Client: The target is the protease inhibitor Inh from Rhodobacterales: MMRCLVACLICAATPLWAEEPLDGAAFEARVTGKTLTFQVQGQSYGAEQYLPGRRVIWAFDGGPCHAGHWFEPDPGRICFRYDHDPGDLQCWAFFDDGGQLRARFEGALPQDDLIEARRSPVPLACPGPDVGV

The starting nanobody, numbered sequentially: QVQLVESGGGLAKPGGSLRLSCVATGTISNAISVGWYRQAPGKDRELVAEIKLLVFKKYADSVKGRFTISRDDAKNAVYLQMSDLKSEDTAVYYCNIKIPRDDYSYGDYDDYWGQGTRVTVSS

Predicted starting complex, target first:
Amino acid sequence: MMRCLVACLICAATPLWAEEPLDGAAFEARVTGKTLTFQVQGQSYGAEQYLPGRRVIWAFDGGPCHAGHWFEPDPGRICFRYDHDPGDLQCWAFFDDGGQLRARFEGALPQDDLIEARRSPVPLACPGPDVGV
Amino acid sequence: QVQLVESGGGLAKPGGSLRLSCVATGTISNAISVGWYRQAPGKDRELVAEIKLLVFKKYADSVKGRFTISRDDAKNAVYLQMSDLKSEDTAVYYCNIKIPRDDYSYGDYDDYWGQGTRVTVSS
């Protein structure tokens, strides 16, 4: 008694997560306790340290460190407010692109997306005493 | 103090192209924002295009797909490539750059403007 099992159609094609932005909980789980470096079009752009309590420390490549925090006003919309410029709210969509984060600035062109280049538990190296004050 | 010198304005026909240039007298590599604004007679100055947070290009809806902003930090320059020009693009175009002050304790940018370059698109 030979039975060929048709092994088709049980695995529903689940969409890859690369096309849907991370929500705040997924983003938080991915980044908290890490320092991420970002590139744009293959050039070093900056680094962000993610701290507990949705706190961040950002530096542009070669620039000073800036403290701030992030929040999620709408699902998949991750917004940052930095202490040095509290009137300037920066909002992003974050995508999981094959294990790397890809960040799209709200209203910007997709070809300008940030790509995660490195992820490390090592704190961001900030010169001078002005960080966080 | 940074000074901005715009050039490349002039007369164009509908469907034509112009390239505006804005050259700074000092380094602009730390400029957090660079942009082009325009003002038509009897209208308020409006944003045309900007590069925000060093790299992110944003455009007014009326120019999307026709205009391209770029910067060349080695030349201390900002450009606006204008293609498929229309009569409603007629305006004085102003270059703007925002440079963080050395002392971030004030939370401000130094805001620099050019004197403008006129673009006329005659039907």

Consultant: All structures and binding effects here are computational predictions, with no experimental measurements behind them.

Client: What does L53A do in the binder's CDR2?

Consultant: Leu53 packs against target Gln90 and Phe105, and its backbone hydrogen-bonds to Tyr45. The change is predicted to be strongly deleterious, leaving no reliable binding pose. Alanine is probably too small to fill that space.

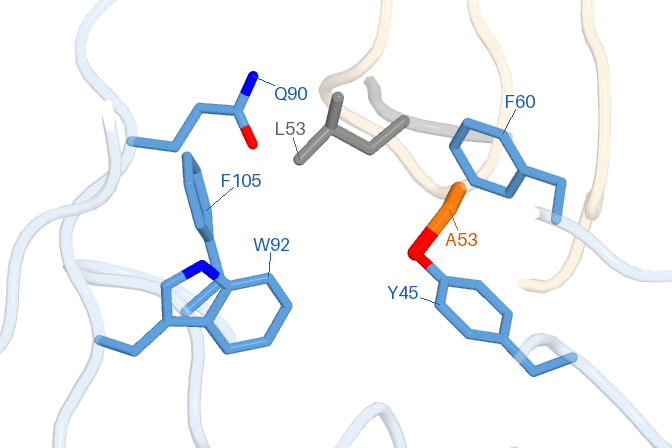
L53A near target Tyr45, Gln90 and Phe105, with the old side chain gray, the new orange and target residues blue. These views use one predicted model apiece and draw its polar contacts as dashes; only those that persist from model to model count as bonds in the text.

Client: And L53F with V55T and, in CDR3, G107D?

Consultant: Besides Leu53, this replaces Val55, which rests on target Val40 and Tyr45, and binder Gly107, which grazes target His84 and Asp85. The design ranks far worse and cannot be placed confidently. Crowding, lost hydrophobic contact or charge repulsion could each contribute.

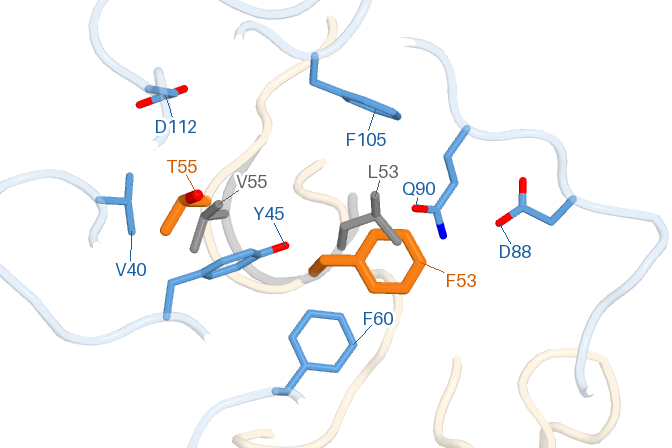
L53F and V55T overlaid on the earlier pose, near target Val40, Tyr45 and Phe105.

Client: What about K57E?

Consultant: Binder Lys57 only brushes a target loop at Gly107, Ala108, Leu109 and Asp112. The predicted effect is negative, and the pose becomes uncertain. Glutamate may be repelled by Asp112.

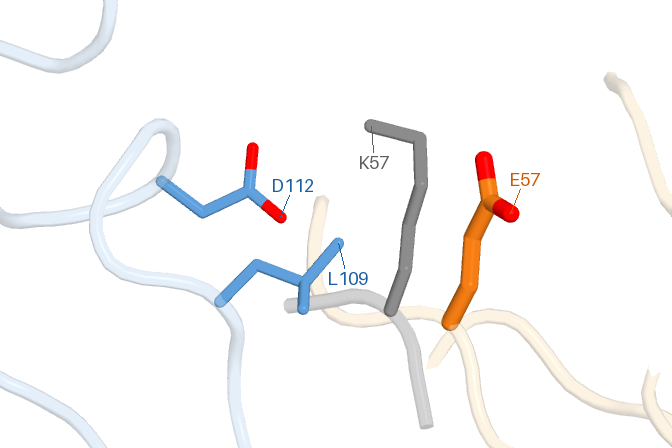
K57E beside target Leu109 and Asp112.

Client: How do V55R and K58S fare together?

Consultant: Val55 covers target Val40 and Tyr45, while binder Lys58 lies against target Phe105 and Gly107 and hydrogen-bonds to the Glu106 backbone. The pair is predicted to destabilize the complex greatly, with no dependable pose. Arginine may suit the hydrophobic patch poorly, or serine may lack lysine's reach.

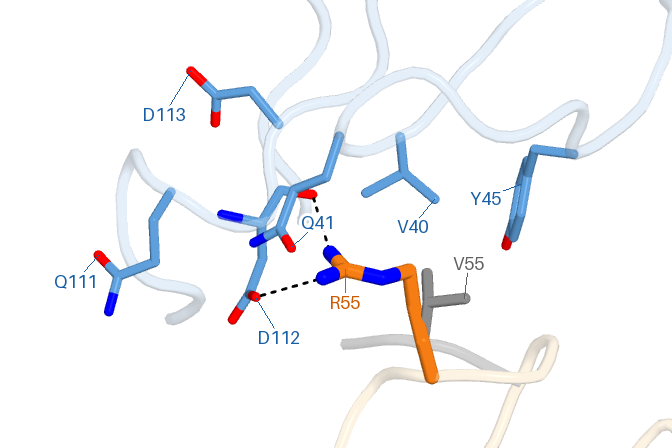
V55R near target Val40, Gln41 and Tyr45.

Client: Suppose the binder gets F56Y and Y109W?

Consultant: Phe56 nestles among target Tyr45, Trp92, Phe105, Ala108, Asp112 and Leu114. In CDR3, Tyr109 touches and hydrogen-bonds to target Asp85. This design ranks worse and has no trustworthy pose. Burying a hydroxyl in that largely hydrophobic pocket could be costly, as could disturbing the Asp85 bond.

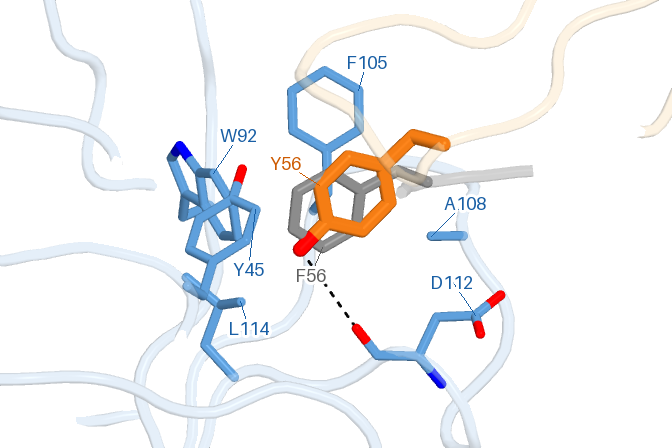
F56Y among target Tyr45, Trp92, Phe105 and Leu114.

Client: What happens with L53V?

Consultant: Leucine's packing on target Gln90 and Phe105 is again at stake. Valine is predicted to be severely damaging, and no clear pose emerges. Being shorter and branched nearer the backbone, it suggests that hydrophobicity alone is insufficient here.

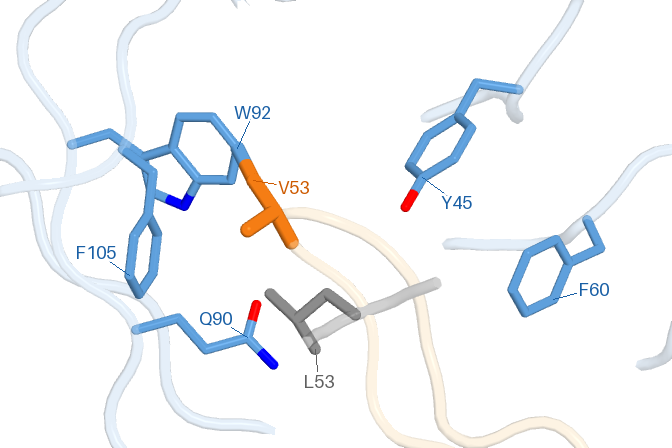
L53V near target Tyr45, Gln90 and Phe105.

Client: And K57R?

Consultant: The lysine makes only glancing contact with the target loop around Leu109 and Asp112. Arginine is predicted to be highly beneficial, and this design becomes the incumbent. Arg57 packs on Leu109, forms a salt bridge with Asp112 and hydrogen-bonds through its backbone to both. Binder Lys58 also gains contact with target Ala108, and binder Tyr59 with Leu109. Since the charge is unchanged, arginine's reach and broad guanidinium group probably secure the loop.

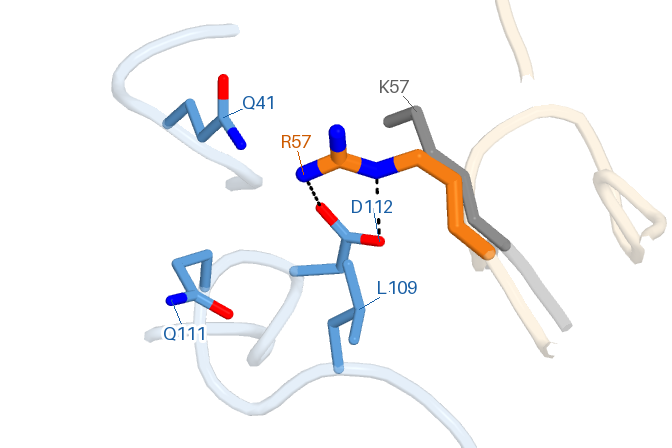
K57R near target Leu109, Gln111 and Asp112.

Client: What if L54Y and K58R are added?

Consultant: Binder Leu54 touches target Phe60, and Lys58 runs along target Phe105 through Ala108. The predicted effect is positive, so both carry forward. Each new residue keeps the same partners, while binder Ile32 loses contact with Phe60. Tyrosine might pair better with that aromatic ring, but the contacts do not explain the gain.

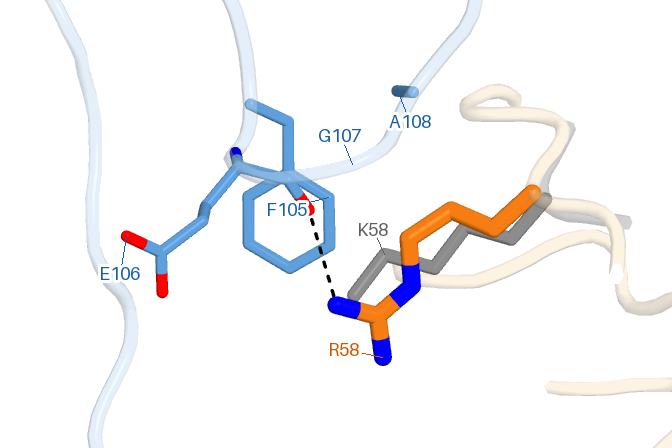
K58R beside target Phe105, Glu106, Gly107 and Ala108.

Client: How about N30D in CDR1, with S105Y and Y109R in CDR3?

Consultant: In the incumbent, Asn30 and Tyr109 have no steady target contact, and Ser105 skims target His84. The combination is predicted to be advantageous and becomes the new incumbent. Binder Tyr105 packs on target His84 and Pro86, Arg109 forms salt bridges with target Asp85 and Asp88, and Asp30 makes no lasting contact. Binder Tyr106 leaves target His66, gaining contact with Asp85 and a backbone hydrogen bond to His84. A positive charge plausibly suits this acidic loop, though no change is isolated.

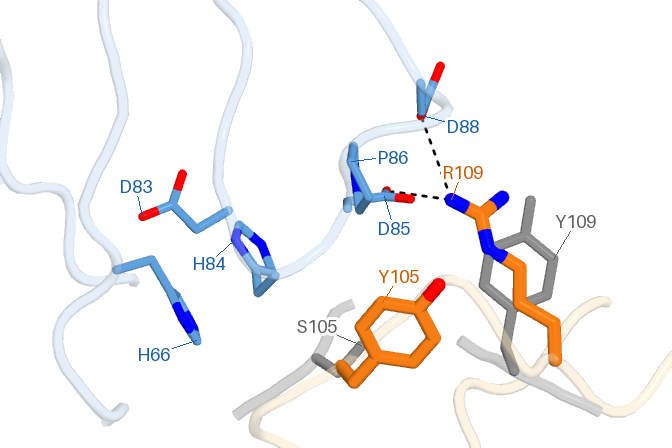
S105Y and Y109R near target His84, Asp85, Pro86 and Asp88.

Client: What does F56M do?

Consultant: Phe56 now contacts target Tyr45, Trp92, Phe105, Asp112 and Leu114. The change is predicted to be neutral, so the incumbent stays. Methionine keeps all those partners, suggesting that a long, flexible hydrophobic side chain can replace the ring.

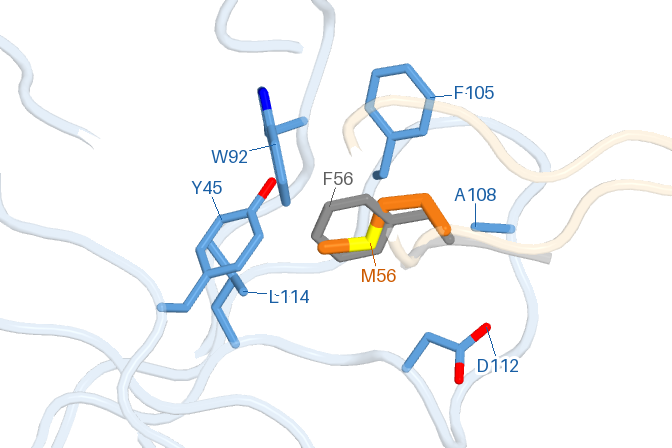
M56 replacing phenylalanine (F56M) among target Tyr45, Trp92, Phe105 and Leu114.

Client: And the reversal R58K?

Consultant: Arg58 packs on target Phe105, Gly107 and Ala108 and hydrogen-bonds to the Glu106 backbone. Lysine ranks about the same, and arginine is retained. The contacts are identical, so either long, basic residue seems to serve. This hints that Tyr54 supplied the earlier paired gain.

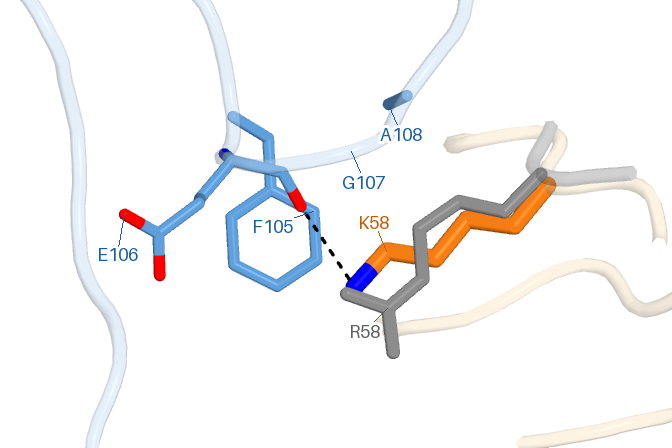
R58K beside target Phe105, Glu106, Gly107 and Ala108.

Client: What about Y104L with Y106R?

Consultant: Binder Tyr104 leans on target Pro64. Tyr106 touches target Phe60, His84 and Asp85, with a backbone bond to His84. The pair is predicted to be tolerated, without displacing the incumbent. Yet Leu104 has no steady partner, Arg106 scarcely reaches His84, and binder Tyr105 loses target Pro86. These CDR3 contacts apparently contribute little.

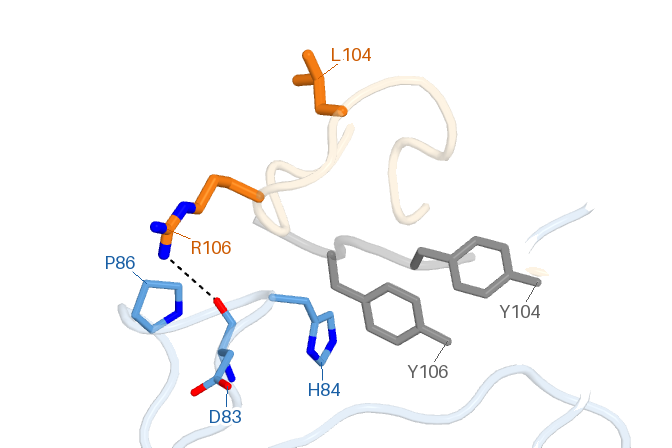
Y106R and Y104L near target Asp83, His84 and Pro86, with the old binder overlaid on the new pose.

Client: How does the binder handle F56V, Y104G and Y105R?

Consultant: Phe56 fills its pocket, Tyr104 meets target Pro64, and Tyr105 covers target His84 and Pro86. The predicted effect is strongly negative. Val56 reaches only target Phe105 and Ala108, although binder Leu53 picks up Trp92. Gly104 and Arg105 make only faint contacts. An underfilled pocket is the likeliest cause, but the CDR3 changes may share the blame.

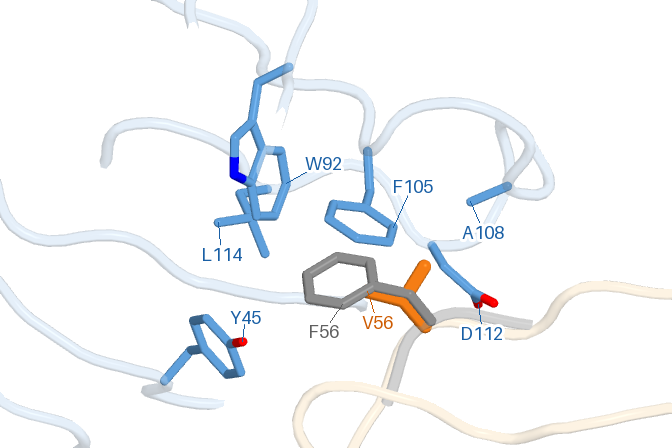
F56V among target Tyr45, Trp92, Phe105 and Ala108.

Client: And Y105N by itself?

Consultant: That removes the binder ring lying on target His84 and Pro86. It is predicted to be neutral, leaving the incumbent in place. Asparagine hardly touches His84, so the ring looks dispensable, and Arg109 becomes the more plausible source of the earlier three-change gain.

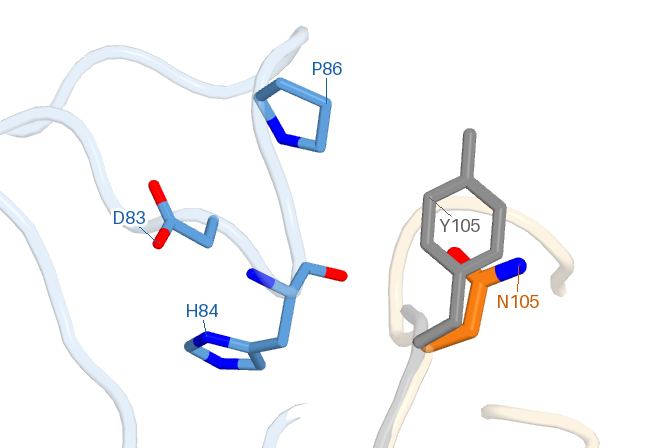
Y105N near target Asp83, His84 and Pro86.

Client: What about L53S, Y54G and R57A?

Consultant: Leu53 packs on target Gln90 and Phe105, Tyr54 on Phe60, and Arg57 grips Leu109 and Asp112. The design ranks far worse, with no credible pose. Shrinking all three presumably strips away both packing and a salt bridge.

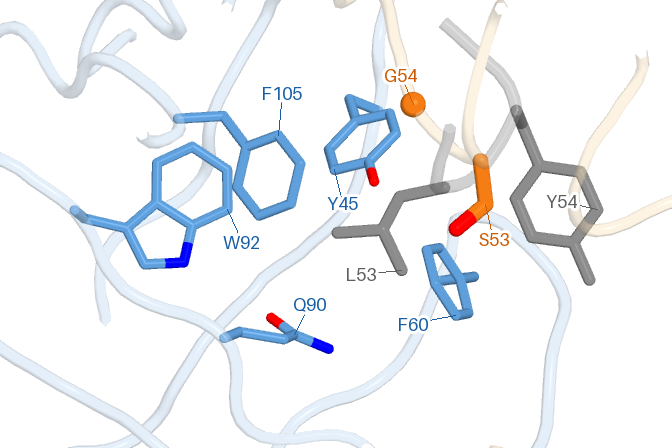
L53S and Y54G overlaid on the earlier pose, near target Tyr45, Phe60 and Phe105.

Client: And L53K with Y104R and Y105F?

Consultant: Leu53 sits against target Gln90 and Phe105, while the two tyrosines touch target Pro64, His84 and Pro86. The set is predicted to be deleterious. Lys53 keeps the Tyr45 backbone bond and Gln90 contact and adds a salt bridge to target Asp88, but loses Phe105. Neither new CDR3 residue holds a steady contact, and binder Tyr106 loses target Asp85. The salt bridge may not repay the lost packing.

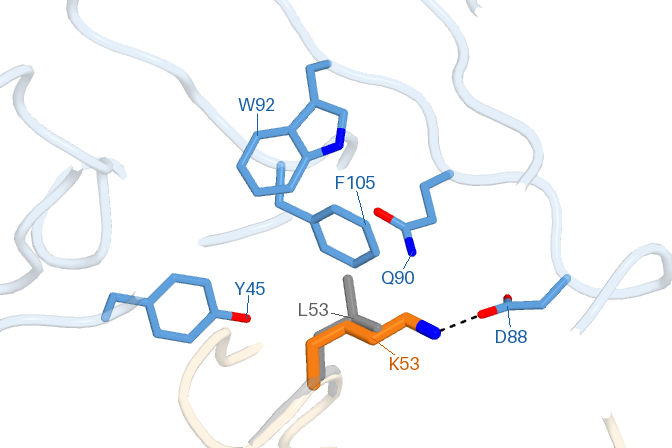
L53K near target Tyr45, Asp88, Gln90 and Phe105.

Client: Which design is best overall?

Consultant: The incumbent, carrying N30D, L54Y, K57R, K58R, S105Y and Y109R, ranks far better than the start and has a confidently predicted interface: QVQLVESGGGLAKPGGSLRLSCVATGTISDAISVGWYRQAPGKDRELVAEIKLYVFRRYADSVKGRFTISRDDAKNAVYLQMSDLKSEDTAVYYCNIKIPRDDYYYGDRDDYWGQGTRVTVSS

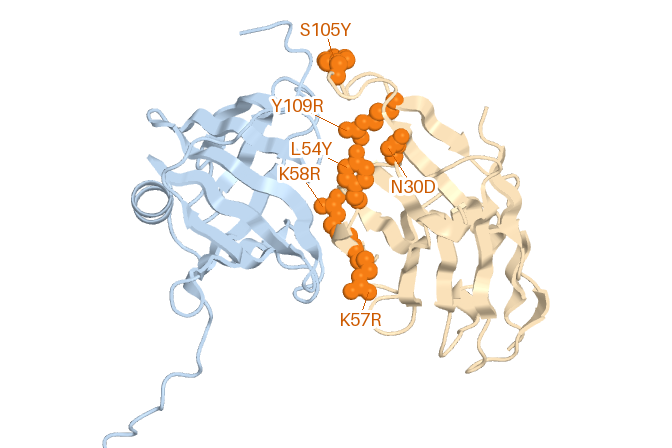
The final complex, target pale blue and binder pale orange, with side chains that differ from the start as orange spheres.

Client: What does this target want from a binder?

Consultant: The predictions favor an interface carried by CDR2. They prefer leucine at binder position 53, against target Gln90 and Phe105, and phenylalanine or methionine at 56, in the pocket lined by Tyr45, Trp92 and Leu114. Arginine at 57, facing target Leu109 and Asp112, gives the clearest predicted gain, while 58 accepts lysine or arginine. Tyr54 and Val55 look worth keeping, as does CDR3's Arg109 beside target Asp85 and Asp88, though none is changed alone. Binder positions 104 to 106 appear more forgiving. The predictions argue against shrinking 53, placing an acid at 57 and, less certainly, putting valine or tyrosine at 56.